Scientist: The target is a PAS domain-containing protein from Sneathiella.

Target sequence: MDDVLHHSYEKTKKVREEVRDPRIVELLDYYLEIHPKDQMPSRRVFDPFHLPRLLSHLTLVDVERDPYRFKFRVMGSTVTDNMELEGTGKYLDEIFPDIEEQYPYLDRVTVAEESRPVHRIGQPSLSFRTDFANLERVHLPLASDGKTVDMILSMFIYNAE

Starting minibinder: DEEEFKKVKKKLMKLRKKFKNSGDYSDDEIKKIMKSLIKFAKDFFDLTSSEYNELYDFFLKLK

A model of the two together, with the target as the first chain:
Amino acid sequence: MDDVLHHSYEKTKKVREEVRDPRIVELLDYYLEIHPKDQMPSRRVFDPFHLPRLLSHLTLVDVERDPYRFKFRVMGSTVTDNMELEGTGKYLDEIFPDIEEQYPYLDRVTVAEESRPVHRIGQPSLSFRTDFANLERVHLPLASDGKTVDMILSMFIYNAE
Amino acid sequence: DEEEFKKVKKKLMKLRKKFKNSGDYSDDEIKKIMKSLIKFAKDFFDLTSSEYNELYDFFLKLK
């Protein structure tokens, strides 16, 4: 990967073109700014204080493999308010039974497996505790070694009707 | 790690000054922002209870 930008960088630029909420654009611009040329950024280079007003919309999960499990390390207050739970320290599959066939799990598997962001807009499902008309989210890979996704940074925008 | 905590505290100090100097926020709004930042920082940087308490005392306890 010496001669071109990393796959995750190129995919993030494409996702940026699809995002509707300007706050997610702001996050993506920062993620691209810190993204190394030939590898994924690590958590260590992500400075949360660069975007202090966005932090309430963010989550960070640790990635476990074989099988894939996602453990919340950080949950912003907007996310915890909408989930009506403090999920920090818990696995996604512990919080939401039967999640393994749902987008919150499958999208994060895609991020971890394909080393690329995932963006999704759509109606909340009945399996989630929110009744928002629209939820826009992005999931971004982080890799301590630059190569193997070991954390996923996500942003959530809840839109009421 | 002691060096990481010092950097976190220093960045929080700079942010509080920036918010205050902007003129966009009341003192109460700044406290709410700082509380949210400190909670996020605790989890993100894996701060100890002692480190978290130091941030809380420094930024929030003035009332």

Colleague: Every structure and binding outcome here comes from computation, not experiment.

Scientist: What happens with Leu12Ala in the binder's first helix and Asp43Gln in its second?

Colleague: Predicted binding is improved, and this becomes the template, the design that edits build on and are compared with. Leu12 rested against target Phe49, which alanine only grazes. Gln43 keeps aspartate's contact with target Val74, and its longer, neutral side chain adds hydrogen bonds to Thr88 and the Met75 backbone. This trial alone cannot divide the credit.

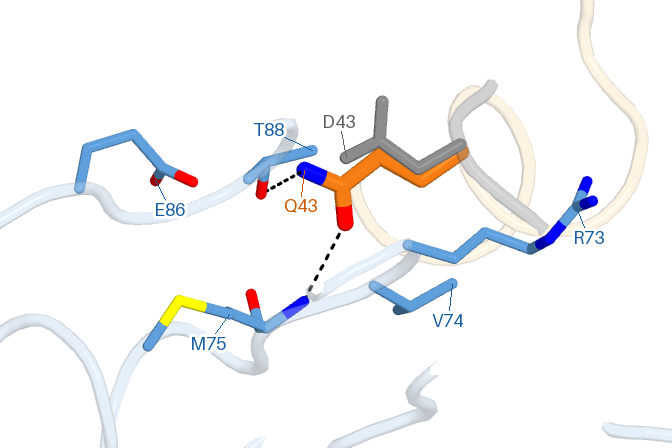
Asp43Gln near target Val74, Met75 and Thr88, with the old side chain gray, the new one orange and target residues blue. Throughout, dashed lines are the polar contacts of just the one model drawn; some don't hold up in repeat predictions, and the text doesn't count them.

Scientist: And Lys61Tyr, in a loop near the binder's end?

Colleague: Predicted binding is unchanged. Neither side chain holds a contact with the target, so the template keeps lysine.

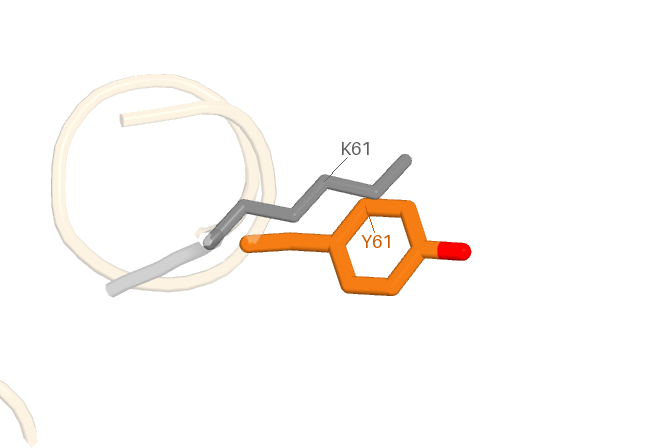
Lys61Tyr, with no target residue close enough to draw.

Scientist: How about Val8Trp in the first helix with Ser36Tyr in the second?

Colleague: The pair ranks far lower. Val8 lay against target Phe49, while Ser36 skimmed target Ser56 and Ser77. With both replaced by large rings, the binder cannot be placed reliably. Crowding is plausible, but either edit could be responsible.

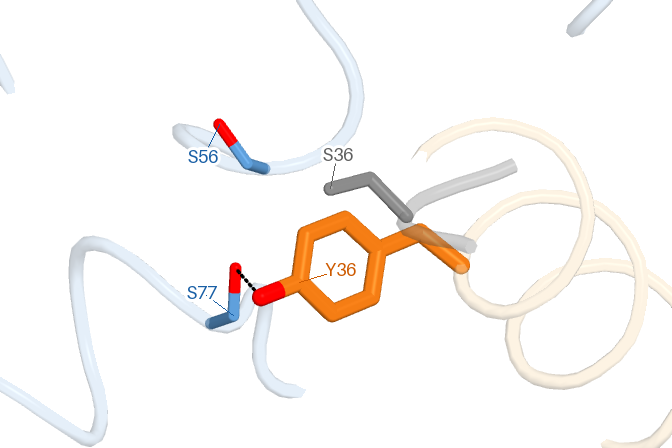
Ser36Tyr with target Ser56 and Ser77.

Scientist: What does Glu4Thr do, early in the first helix?

Colleague: It ranks level with the template and is not kept. Neither residue engages the target steadily, which probably explains why the lost charge matters little.

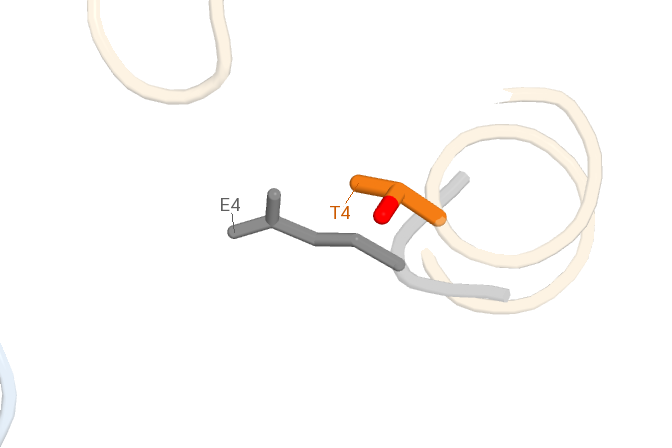
Glu4Thr, with no target residue within drawing range.

Scientist: Suppose the second helix takes Ser36Ala and Lys39Asp.

Colleague: Computed binding holds steady, so the template stays. Ala36 brushes target Leu55 and Ser56, as marginal a contact as serine's. Asp39 loses lysine's salt bridge to target Glu86. Binder Gln43 trades its hydrogen bonds for contact with target Arg73, and binder Asp46 gains a salt bridge to target Arg43, so gains may offset losses.

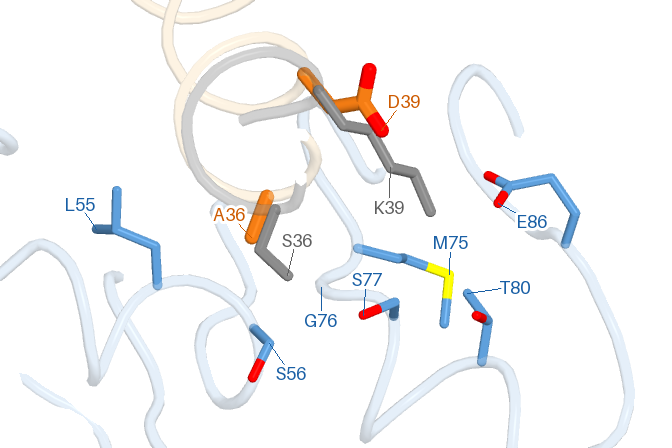
Lys39Asp and Ser36Ala near target Leu55, Ser56, Ser77 and Glu86.

Scientist: And Val8Leu?

Colleague: Computed binding goes down. Leucine touches target Phe49 as valine did, but binder Phe45 loses that ring and Gln43 loses its hydrogen bonds, although Asp46 pairs with target Arg43. The longer side chain may shift how the binder sits.

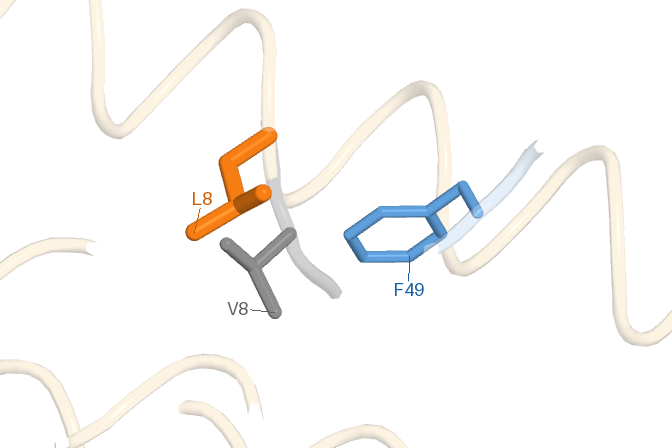
Val8Leu beside target Phe49.

Scientist: What about Leu37Glu with Phe40His, both in the second helix?

Colleague: Predicted binding is sharply reduced. Leu37 met target Phe49, Pro52 and Leu55, and Phe40 nestled among Pro48, Leu55, Leu58 and Val74. Glu37 instead lies by Pro52 and Arg53, hydrogen bonding to the latter's backbone. His40 touches Leu55 and Ser56 and hydrogen bonds to Ser77. Other contacts shift too, and binder Lys11 loses its salt bridge to target Asp47. The new polar bonds apparently cannot replace covering a hydrophobic surface, though neither edit is isolated.

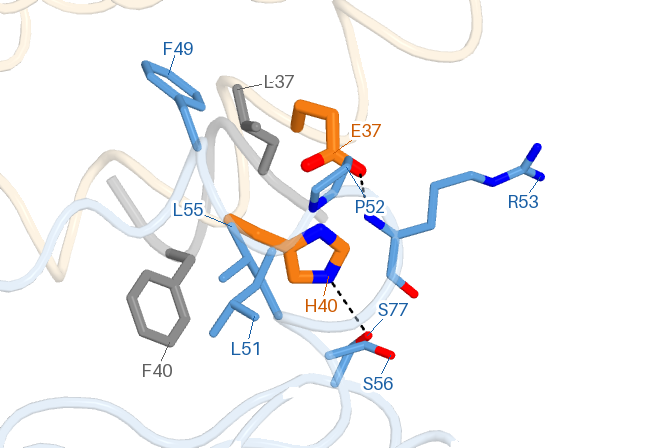
Phe40His and Leu37Glu near target Phe49, Pro52, Arg53, Leu55, Ser56 and Ser77.

Scientist: How does Lys11Arg fare, in the first helix?

Colleague: It leaves predicted binding where it was. Arginine is also long and positive, and it preserves both the salt bridge to target Asp47 and the contact with Phe49. Lysine stays.

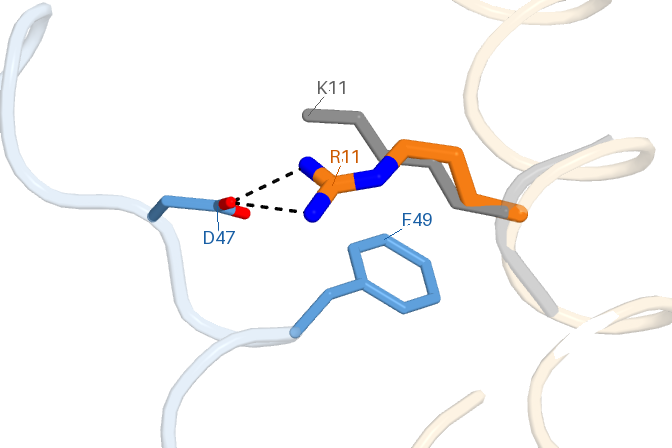
Lys11Arg with target Asp47 and Phe49.

Scientist: And its neighbor, with Ala12Lys?

Colleague: Computed binding goes down steeply. Alanine sat just within reach of target Phe49, and lysine yields no dependable bound structure. Leucine was accommodated here in the starting design, so charge near the hydrophobic ring seems a likelier cause than size alone.

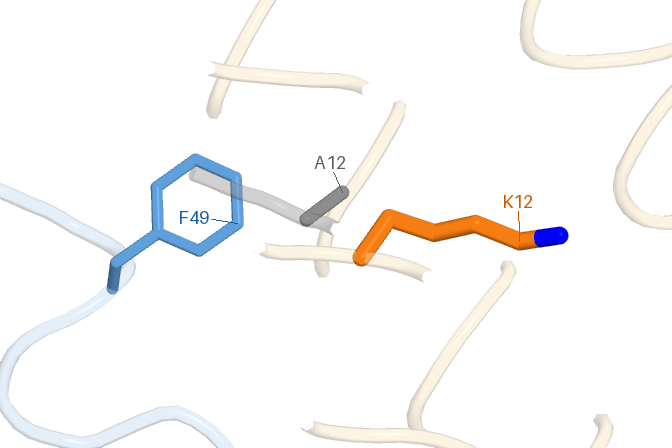
Ala12Lys beside target Phe49.

Scientist: What does Lys39Asp do by itself?

Colleague: The ranking hardly moves, and the template stands. The salt bridge to target Glu86 disappears without replacement, so it looks dispensable. The similar result with Ser36Ala included suggests that edit also has little effect.

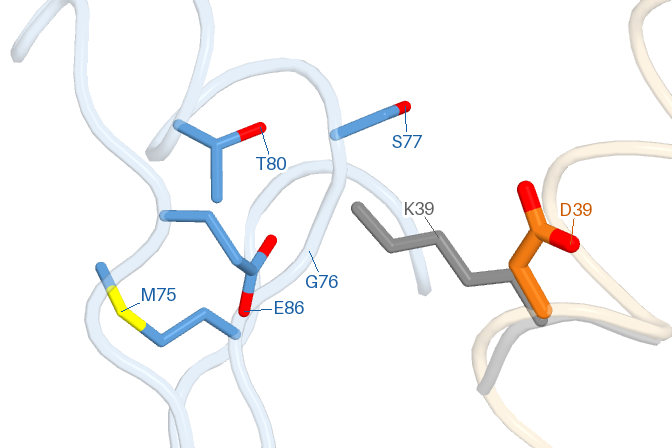
Lys39Asp near target Met75, Ser77 and Glu86.

Scientist: What about Phe45Trp, at the end of the second helix?

Colleague: It ranks lower. Tryptophan retains phenylalanine's contacts with target Pro48 and Phe49 and also reaches Asp47. Binder Lys39, Gln43 and Asp46 gain contacts with target Val74, Arg73 and Arg43, respectively, but Gln43's hydrogen bonds vanish. The larger ring may disturb the fit, since touching more of the target brings no benefit here.

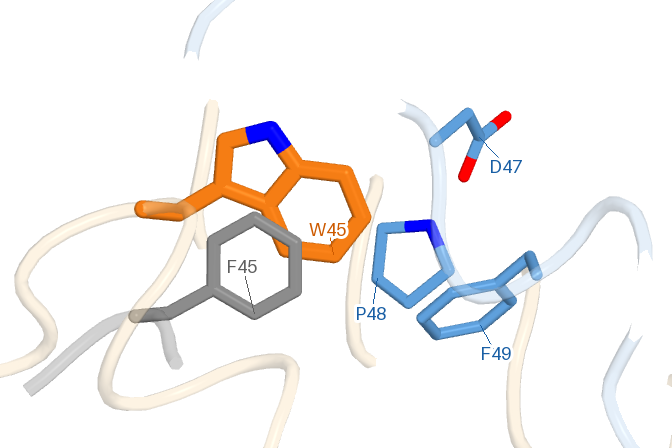
Phe45Trp with target Asp47, Pro48 and Phe49.

Scientist: And Lys11Met?

Colleague: Predicted binding is reduced. Methionine still lies against target Phe49 but, being uncharged, cannot form the salt bridge to Asp47. Since arginine serves as well as lysine, positive charge appears to matter here.

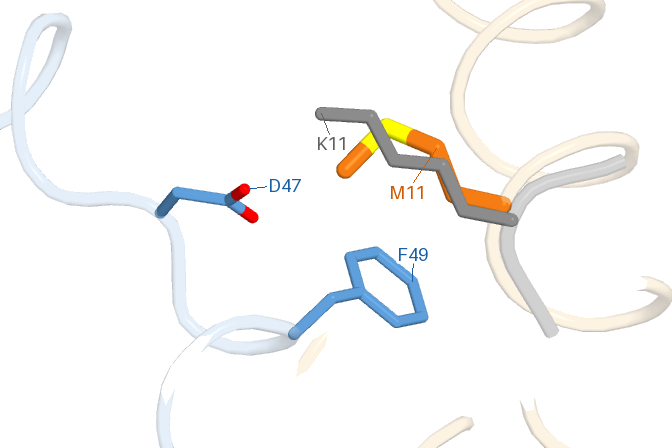
Lys11Met with target Asp47 and Phe49.

Scientist: How does Ala41Val do, in the second helix?

Colleague: Computed binding goes up, making this the new template. Alanine had no lasting contact, whereas valine reaches target Phe49, even as binder Phe45 loses touch with it. The added methyl groups probably fill a gap beside the ring.

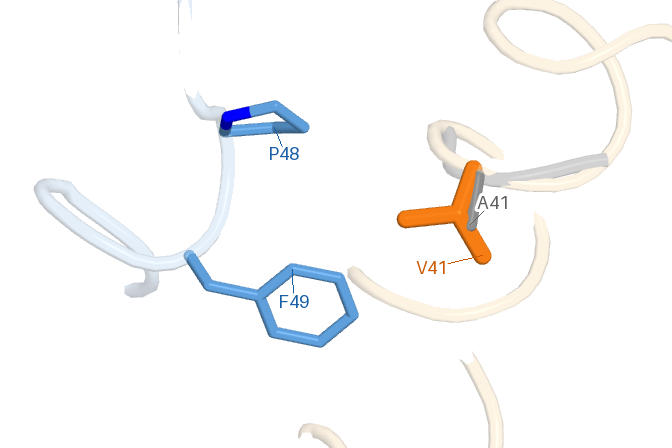
Ala41Val near target Pro48 and Phe49.

Scientist: What if Gln43Asp restores the starting residue?

Colleague: Predicted binding is unchanged, and glutamine stays. Aspartate keeps target Val74 but gives up Thr88 and the hydrogen bond to the Met75 backbone, while binder Val41 gains contact with target Pro48. Glutamine's bonds therefore seem optional. That points to Leu12Ala for the first trial's gain, although the template has since changed.

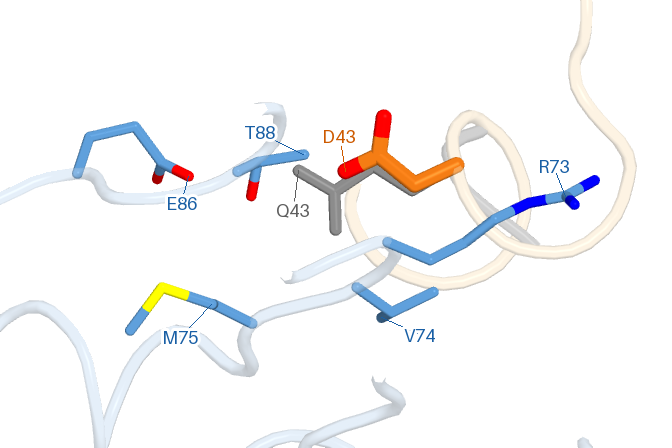
Gln43Asp near target Val74, Met75 and Thr88.

Scientist: And Val8Ala?

Colleague: This one ranks lower. Alanine still touches target Phe49, though presumably it covers less, and binder Phe44 loses contact with target Val74. With leucine also unfavorable, valine seems to be the size that fits.

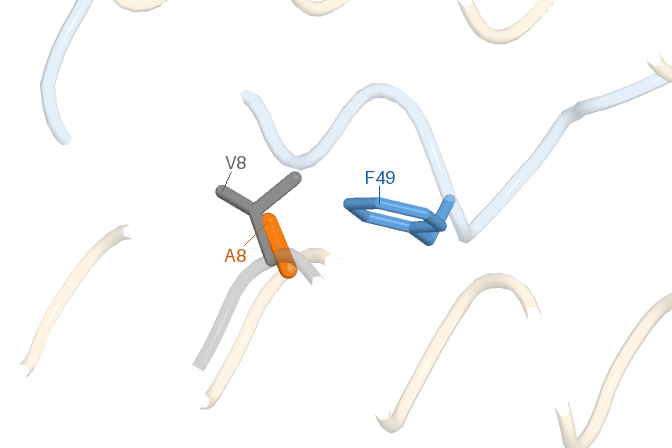
Val8Ala beside target Phe49.

Scientist: What comes of Leu15Val, in the first helix?

Colleague: Predicted binding is improved, and the edit joins the template. Valine touches target Pro52 as leucine did, and binder Phe45 regains target Phe49. A shorter side chain may let the helices settle closer, but the contacts do not establish that.

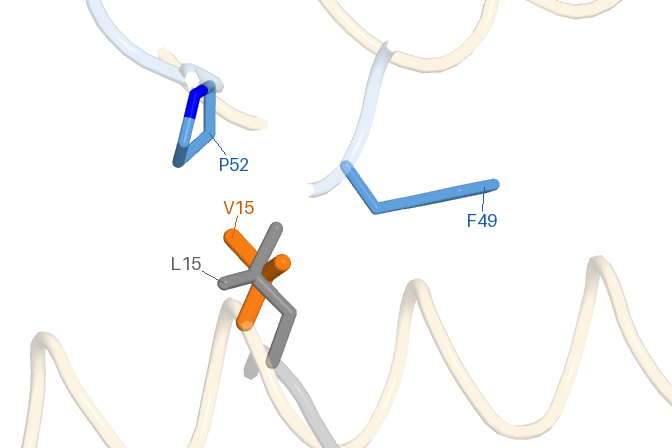
Leu15Val near target Phe49 and Pro52.

Scientist: And Lys10Arg in the binder's first helix with Leu55Met in its third?

Colleague: Computed binding stays about the same, so neither is kept. Both edits are conservative, and neither position has a stable target contact before or after.

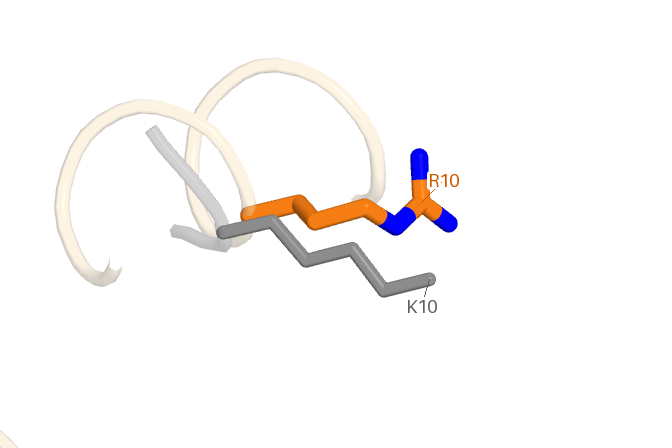
Lys10Arg, with no target residue near enough to show.

Scientist: Which design is best overall?

Colleague: The one carrying Leu12Ala, Leu15Val, Ala41Val and Asp43Gln. It ranks far higher than the start, and its interface is predicted with confidence.

Final sequence: DEEEFKKVKKKAMKVRKKFKNSGDYSDDEIKKIMKSLIKFVKQFFDLTSSEYNELYDFFLKLK

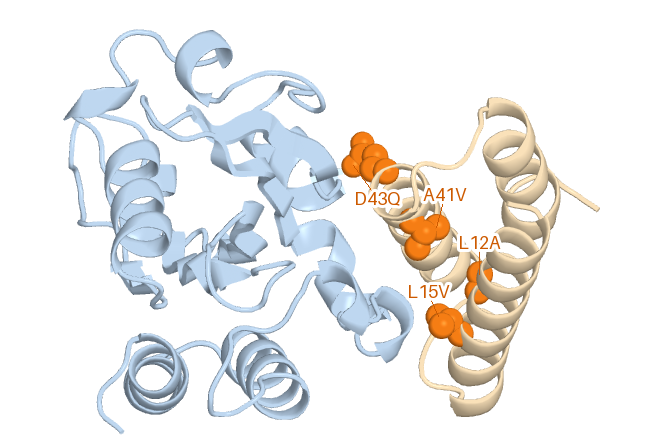
The final complex, with the target pale blue, the binder pale orange and side chains that differ from the start as orange spheres.

Scientist: So what does this target want from a binder?

Colleague: The predictions favor a closely fitted hydrophobic face. Binder Phe40 covers target Pro48, Leu55, Leu58 and Val74. Binder Phe44, never edited, meets target Arg43, Phe46, Pro48, Leu60 and Val74, with a backbone hydrogen bond to Arg43. Binder Leu37, Val41 and Phe45 gather around target Phe49, while Val15 and Phe19 meet target Pro52.

On the binder, they favor valine at 8, 15 and 41, probably alanine at 12, and lysine or arginine at 11 to pair with target Asp47. The polar contacts of binder positions 39 and 43 look less important. The edits to avoid are lysine at 12, loss of charge at 11, leucine or alanine at 8, tryptophan at 45, large rings at 8 and 36 together, and polar side chains at 37 and 40 together.